A tryptophan lies on one of the helices that form this binding site, among leucines and polar side chains, with short loops nearby. The target is a thioredoxin-like fold domain-containing protein from Fibrisoma, and the binder is a 74-residue helical minibinder.

Target sequence: MVELIEFGDFMCPGCRKARQPLLAILSRFDSQVNYRYRHFPNRQQSESWLAAVAVEAARRQGKFWPMYHSLFAQRSLCLDNLSALAVQLGLDVNRFLDDLQDERVYHRIEDDQRAGLLLEVSTTPTLVIDGLRFHGGLTQARLIPLIRQHIRRTTAPVLDTVNRSTGQVHWGDTVQ

Starting binder: GMSPEQREKLKKYLNAIIMASKKAGLTPEQTVQKMREETARFIRVHGIKIIEDAQEILREKIEGFLADVARAAQ

Computed backbone of the complex, before any changes:
């Protein structure tokens, strides 16, 4: 299984433009790719932080992916729009609003940002495929061959030479 | 005026704006401007009847935020 990490920002024009192409690629590979979204909110853009906090607040109520999709579809953030999304998704609205100002929620976003900085992420969106940063535009023509190459390496039989009277070692699966 | 529920929602949202603005590296002046913009948007949606209540909440939040900034600078 290939690990695909996106460092993203819900308010970033590039991330919003890449959303449908990326989702189409993920649908093509389905269970062969483990997709994770990690936050990399832009400097001087409080809306980027608010969107990241909103999806993490929704995660605390089991609604990360529904809120993820809703936030990429939103054109702007305001109290009324966020409240309406919380109602639409069946969230406890008062708890949701409390979590928007909860420092613990911000810690998850800060952890993602630090991970991105350690991988030398400087712009969004940035894809990391099996630990290697992908450079260039997020197009099917560029990503599909690369993902297929990584899938072949991940699922290829691993031949272990074990010189033991009783033991065997098996590789071929990713650690959970 | 504003219902107690609307009042609490605006207060919580302004607190969220303060926290998000700090993490984004906005200056205190930029943060106050964002708070003003979002309060004006809230007033526009909910009408003139809530203006005085919403402006009072905004004033209290700005004053508290600037006091916190002053303490952190010492």
């Amino acid at each position: 299984m290939v690990e695909l990490i996106e460092f993203g920002d819900f308010m970033c024009p590039g991330c919003r433009k890449a959303r449908q192409p990326l989702l189409a690629i993920l649908s093509r590979f389905d269970s062969q790719v483990n997709y994770r979204y990690r936050h990399f909110p832009n400097r001087q853009q409080s809306e980027s932080w608010l969107a990241a906090v909103a999806v993490e607040a929704a995660r605390r109520q089991g609604k990360f992916w529904p809120m993820y999709h809703s936030l990429f579809a939103q054109r702007s953030l305001c109290l009324d729009n966020l409240s309406a999304l919380a109602v639409q998704l069946g969230l406890d609205v008062n708890r949701f609003l409390d979590d928007l100002q909860d420092e613990r929620v911000y810690h998850r976003i800060e952890d993602d940002q630090r991970a991105g900085l350690l991988l030398e992420v400087s712009t969004t969106p940035t894809l990391v495929i099996d630990g290697l940063r992908f450079h260039g535009g997020l197009t099917q023509a560029r990503l599909i061959p690369l993902i297929r190459q990584h899938i072949r390496r991940t699922t290829a039989p691993v031949l272990d030479t074990v010189n033991r009277s009783t033991g065997q070692v098996h590789w071929g699966d990713t650690v959970q | 005026g504003m219902s107690p529920e609307q009042r609490e929602k605006l207060k919580k949202y302004l607190n969220a704006i303060i926290m998000a603005s700090k993490k984004a590296g906005l200056t205190p002046e930029q943060t106050v401007q964002k708070m003003r913009e979002e309060t004006a948007r809230f007033i526009r949606v909910h009408g003139i009847k809530i203006i005085e209540d919403a402006q009072e909440i905004l004033r209290e939040k700005i004053e508290g935020f600037l006091a916190d900034v002053a303490r952190a600078a010492q």

However plausible they seem, the structures and binding effects described here are computed, not measured. Each candidate makes one or more changes to the incumbent, the best binder so far, and is compared with it.

## Candidate 1: position 17

With p.Ile17Gln, predicted binding improves relative to the incumbent, here the starting design. In the binder's first helix, Ile17 only grazes target Leu50, whereas glutamine hydrogen-bonds to target Ser46, suggesting that a polar group suits this spot. Binder Tyr13 also shifts from target Cys78 toward Asp80 and Ser83, while binder Arg41 and Phe42 lose contacts. The change is kept.

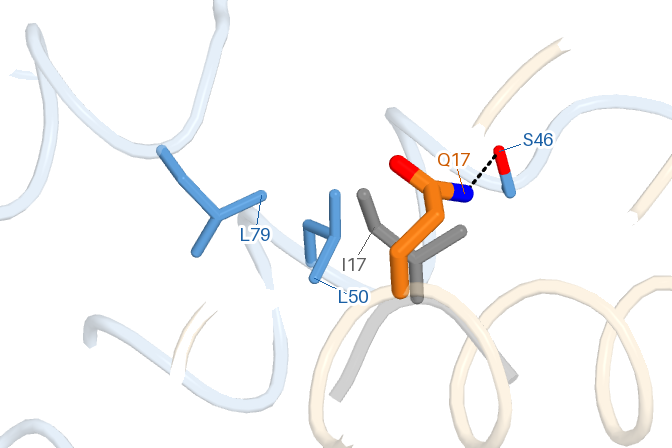
The p.Ile17Gln change near target Ser46, Leu50 and Leu79, with the old side chain gray, the new one orange and target residues blue. Throughout, dashed lines are the polar contacts of just the one model drawn; the text goes by what most predictions agree on, which may be fewer bonds.

## Candidate 2: positions 16 and 24

For p.Ala16Glu with p.Ala24Gly, the predicted result is a large loss, and no reliable complex emerges. In the incumbent's first helix, Ala16 rests on target Leu100, and Ala24 meets target Gln44 and Ser46. A charge against leucine or a more flexible helix end could be responsible. Both changes are discarded.

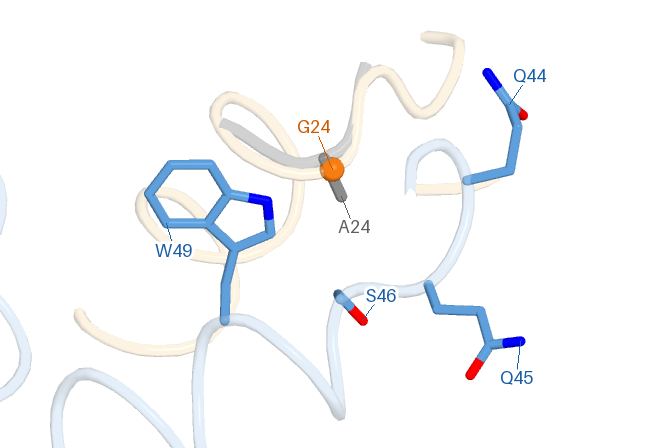
The p.Ala24Gly change, overlaid on the incumbent's pose, near target Gln44, Ser46 and Trp49.

## Candidate 3: position 38

The p.Glu38Val binder is predicted to underperform the incumbent badly, with no dependable placement on the target. Glu38, in the second helix, lies against target Leu79 and hydrogen-bonds to its backbone. Valine is short and nonpolar, so it probably cannot engage this loop edge. Glutamate stays.

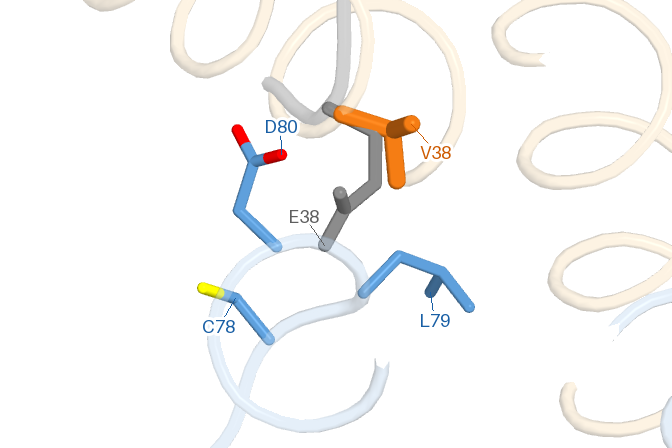
The p.Glu38Val change, overlaid on the incumbent's pose, near target Cys78, Leu79 and Asp80.

## Candidate 4: positions 42 and 45

For p.Phe42Gln with p.Val45Met, the model expects binding to fall sharply, and the binding geometry becomes uncertain. In the incumbent's second helix, Phe42 brushes target Asp80 and Val45 sits against it. These modest contacts hardly explain so large a loss, though removing the ring might disturb the binder's own packing. Neither change is kept.

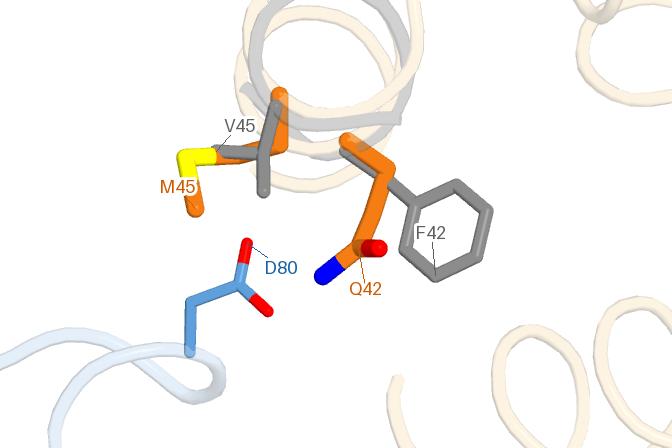
The p.Phe42Gln and p.Val45Met changes, overlaid on the incumbent's pose, near target Asp80.

## Candidate 5: positions 12 and 41

With p.Lys12Phe and p.Arg41Asp, predicted binding is greatly weakened, leaving no credible pose. Binder Lys12 lies along target Leu97 and forms a salt bridge with Asp98, while binder Arg41 touches target Cys78. Replacing both positive residues and adding an acid plausibly suits this aspartate-bearing surface poorly, but their effects cannot be separated. The incumbent stands.

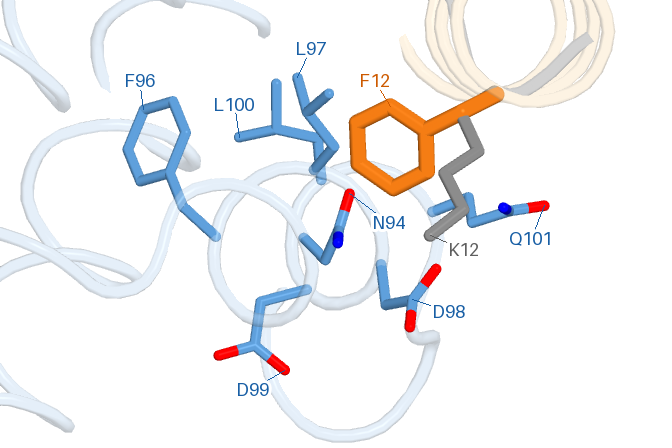
The p.Lys12Phe change, overlaid on the incumbent's pose, near target Leu97, Asp98 and Gln101.

## Candidate 6: positions 8, 13, 23 and 55

Combining p.Glu8Arg, p.Tyr13Phe, p.Lys23Tyr and p.Gln55Ile gives a predicted gain over the incumbent. Binder Tyr23, like the lysine before it, lies against target Trp49, Tyr106 and Glu110, but trades a salt bridge with Glu110 for a hydrogen bond to Glu103. A ring may suit those aromatic neighbors. Binder Phe13 retains the tyrosine's packing without its hydrogen bond to target Asp80, and positions 8 and 55 make no lasting target contact. All four changes carry forward, with no single one credited.

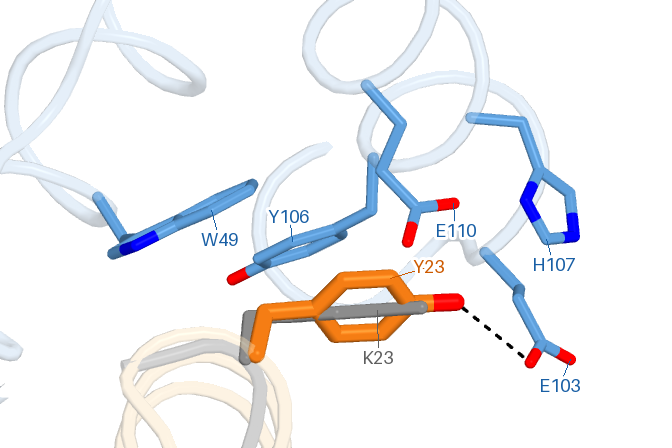
The p.Lys23Tyr change near target Trp49, Glu103, Tyr106 and Glu110.

## Candidate 7: position 9

The p.Lys9Arg binder is predicted to outperform the incumbent. Early in the first helix, lysine only skims target Ser83 and Leu97, whereas arginine hydrogen-bonds to the serine and settles against the leucine. The closer fit may help, although these contacts do not establish the cause. Arginine is adopted.

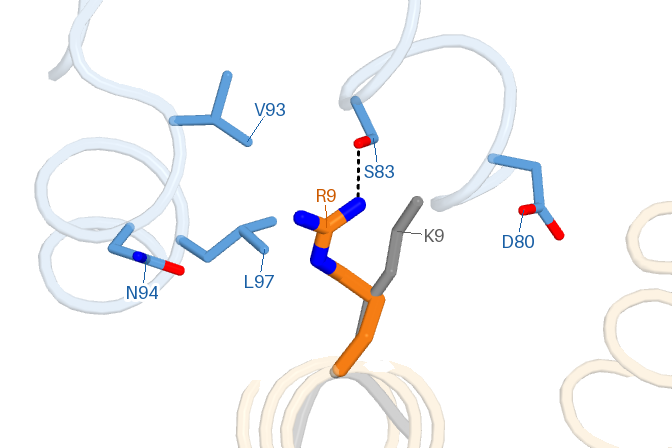
The p.Lys9Arg change near target Ser83 and Leu97.

## Candidate 8: position 59

For p.Arg59Gly, the model expects binding to fall. Neither residue makes sustained target contact from the third helix, and binder Ala24 even gains a backbone hydrogen bond with target Gln44. The contacts therefore do not explain the loss, but glycine may destabilize the helix. The change is dropped.

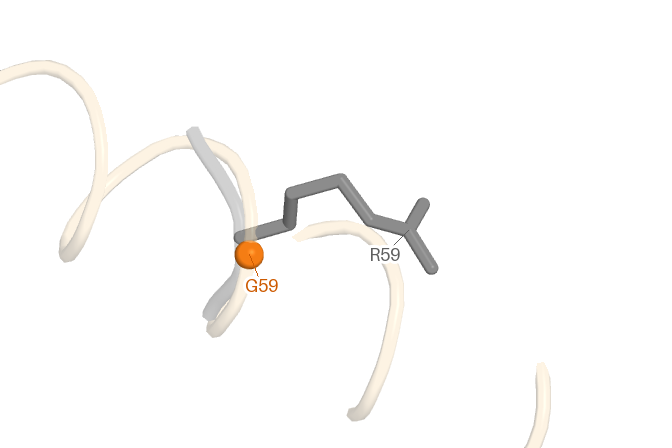
The p.Arg59Gly change, with no target residue near enough to draw.

## Candidate 9: positions 26 and 48

With p.Leu26Ile and p.Ile48Glu, predicted binding improves. In the binder loop after the first helix, isoleucine touches target Gln44 just as leucine does. Position 48, in the third helix, has no persistent target contact either way, and binder His46 loses its hydrogen bond to target Asp80. The contacts offer no clear reason for the gain. Both changes join the incumbent.

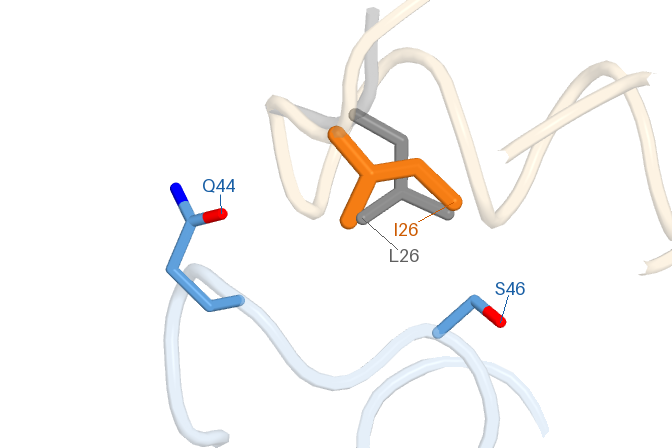
The p.Leu26Ile change near target Gln44 and Ser46.

## Candidate 10: position 20

For p.Ala20Leu, the predicted result is a loss. Ala20, in the first helix, sits on target Leu50 and has a backbone hydrogen bond to target Tyr106. Leucine adds contact with target Ser46 and Trp49 but loses that bond, while binder Asn15 and Gln17 lose their hydrogen bonds to target Gln101 and Ser46. Its bulk probably displaces the helix, and alanine stays.

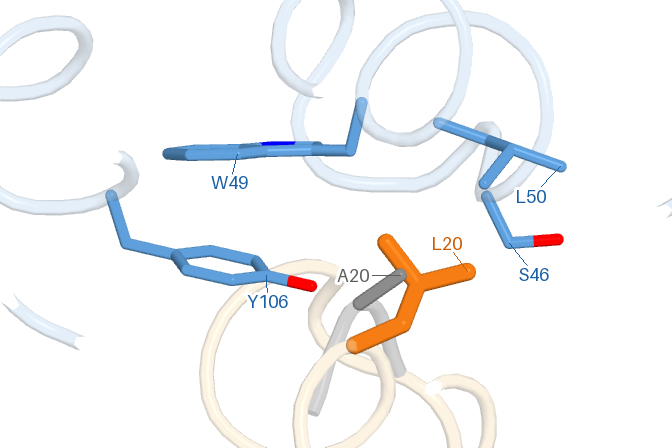
The p.Ala20Leu change near target Ser46, Trp49, Leu50 and Tyr106.

## Candidate 11: position 24

The p.Ala24Pro binder is predicted to fall far short of the incumbent and cannot be placed with confidence. Ala24 ends the first helix against target Ser46 and Trp49. Proline has a constrained backbone and no amide hydrogen, so it likely distorts this turn. It is not kept.

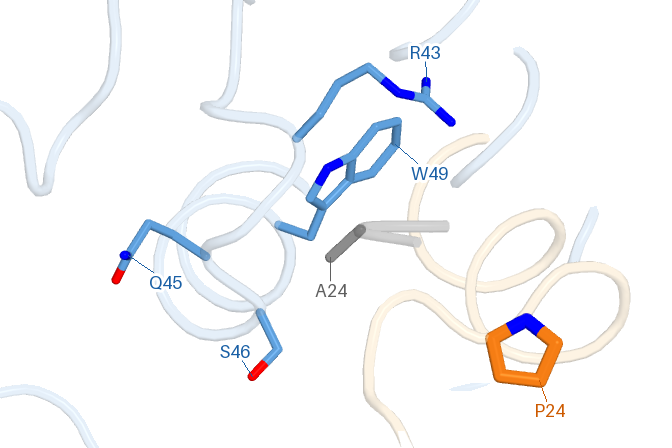
The p.Ala24Pro change, overlaid on the incumbent's pose, near target Arg43, Ser46 and Trp49.

## Candidate 12: position 9

For p.Arg9Leu, the model expects binding to hold roughly steady. Leucine gives up the hydrogen bond to target Ser83 and makes only glancing contact with target Leu97. That bond thus appears dispensable, and the contacts do not fully explain arginine's earlier advantage over lysine. The incumbent retains arginine.

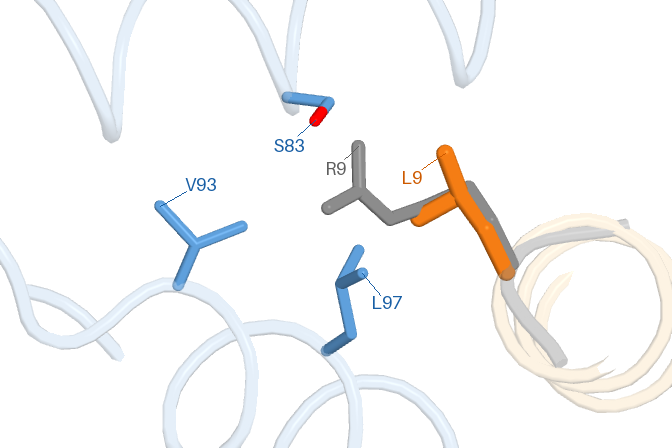
The p.Arg9Leu change near target Ser83, Val93 and Leu97.

## Candidate 13: position 20

With p.Ala20Val, predicted binding is essentially unchanged. Valine touches target Ser46, Leu50 and Tyr106, without alanine's backbone hydrogen bond. Binder Arg9 and Lys12 gain contacts while binder Phe13 loses some. The space seems to admit valine more readily than the longer leucine, but without benefit, so alanine remains.

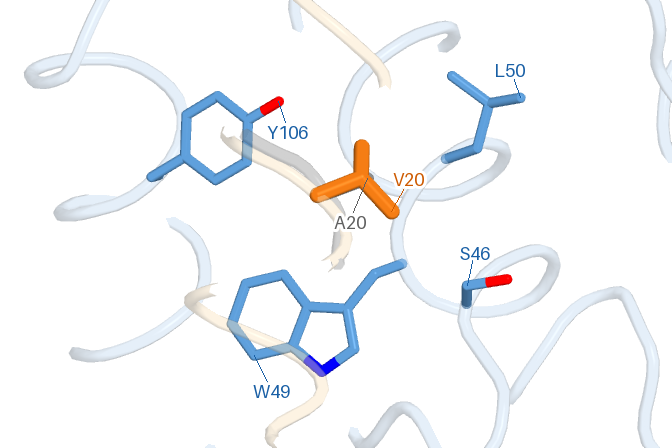
The p.Ala20Val change near target Ser46, Trp49, Leu50 and Tyr106.

## Candidate 14: position 26

For p.Ile26Gln, the predicted result is near parity with the incumbent. Packing against target Gln44 gives way to a hydrogen bond with its backbone, and contacts again shift around binder Arg9 and Phe13. This loop position apparently accepts polar or nonpolar chemistry. Isoleucine stays.

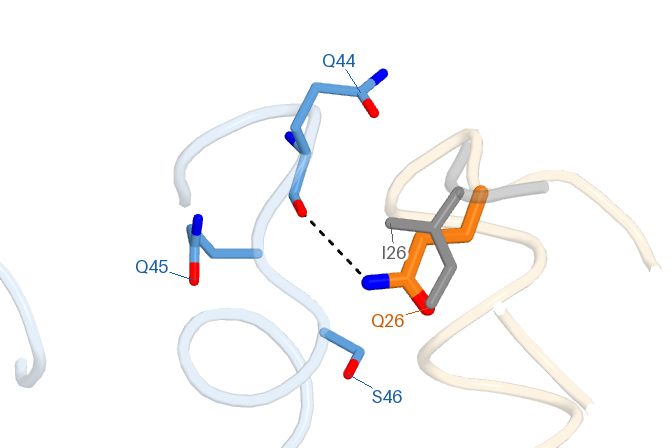
The p.Ile26Gln change near target Gln44, Gln45 and Ser46.

## Candidate 15: positions 38 and 42

The binder carrying p.Glu38Gln and p.Phe42Tyr is predicted to outperform the incumbent. Glu38 bonds to the backbone of target Leu79 but lies near the like charge of target Asp80. Neutral glutamine bonds to the backbone of target Leu77 and touches Cys78. Binder Tyr42 rests on target Leu79, whereas phenylalanine only brushes Asp80, and binder Arg9 gains a hydrogen bond to target Asn94. Less repulsion, better packing or both may account for the gain. The pair is adopted.

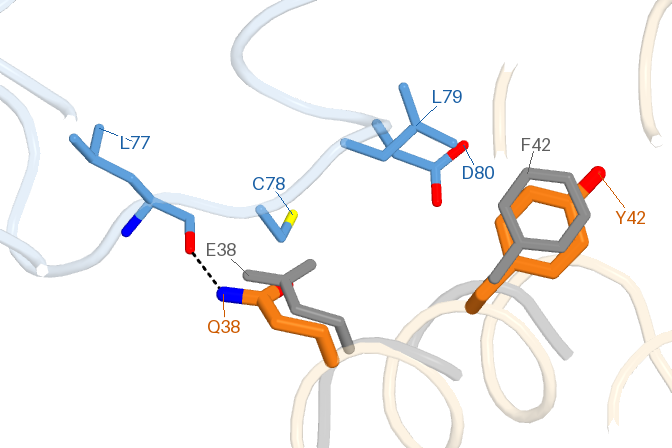
The p.Glu38Gln and p.Phe42Tyr changes near target Leu77, Cys78, Leu79 and Asp80.

## Candidate 16: position 24

For p.Ala24Gly alone, the model expects binding to fall steeply, with no trustworthy pose. Binder Ala24 nestles against target Gln44 and Ser46 and shares a backbone hydrogen bond with Gln44. Glycine probably sacrifices both packing and helix stability. This change could by itself explain candidate 2, leaving the effect of p.Ala16Glu unknown. Alanine is retained.

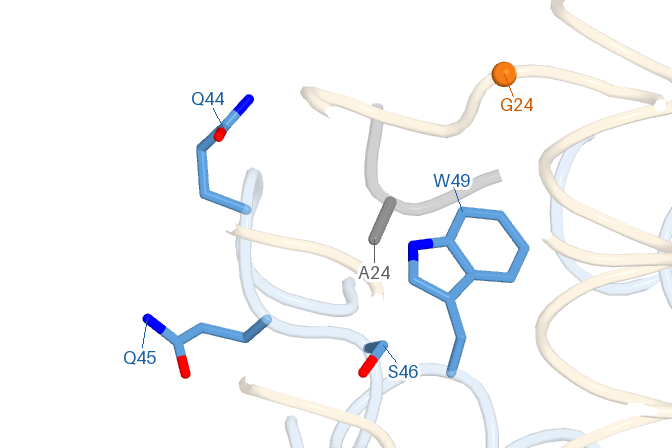
The p.Ala24Gly change, overlaid on the incumbent's pose, near target Gln44, Ser46 and Trp49.

## Candidate 17: positions 13 and 41

With p.Phe13Met and p.Arg41Gln, predicted binding weakens. Binder Phe13 lies among target Cys78, Leu79, Leu82 and Leu100, while methionine touches only Leu79 and Asp80. Binder Gln41 still meets target Cys78 but lacks arginine's hydrogen bonds to target Ser76 and the Leu77 backbone. Either loss could matter, and neither change is kept.

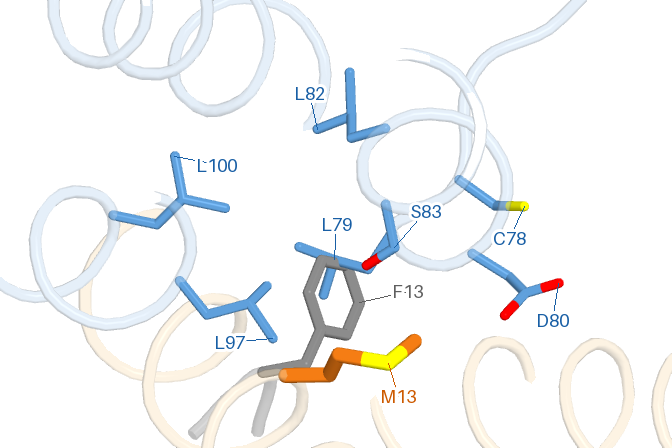
The p.Phe13Met change near target Cys78, Leu79, Asp80, Leu82 and Leu100.

## What the target wants

Candidate 15 is the best design overall. It is predicted to bind far better than the start, with a confidently modelled interface.

Final binder: GMSPEQRRRLKKFLNAQIMASKYAGITPEQTVQKMREQTARYIRVHGEKIIEDAIEILREKIEGFLADVARAAQ

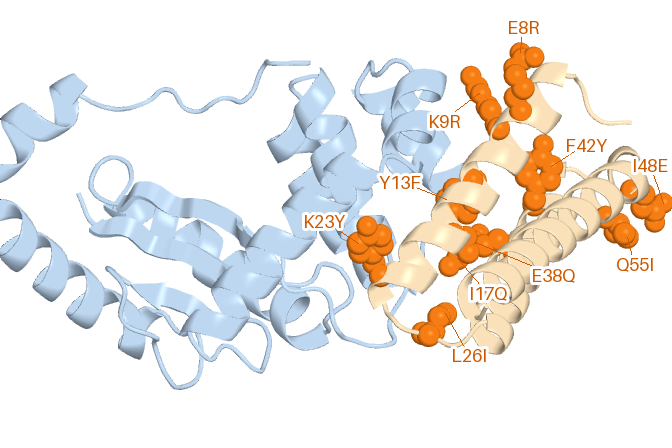
The final complex, with the target pale blue, the binder pale orange and side chains that differ from the start as orange spheres.

The predictions favor a first helix with small residues where it presses close: alanine at 24 beside target Gln44, and alanine or valine at 20 over target Leu50. Glutamine at 17 supplies a polar partner for target Ser46. The best design also places Phe13 among the target's leucines, Tyr23 against target Trp49 and Tyr106, and Lys12 opposite target Asp98, although these choices are never tested singly. Position 9 does better with arginine than lysine but also accepts leucine, and position 26 is tolerant.

On the second helix, the predictions favor long polar side chains, Gln38 and Arg41, that reach the target's Ser76 to Cys78 loop, together with an aromatic residue at 42 over target Leu79. They disfavor glycine or proline at 24, leucine at 20, valine at 38, and glycine at 59, even though that position lies away from the interface.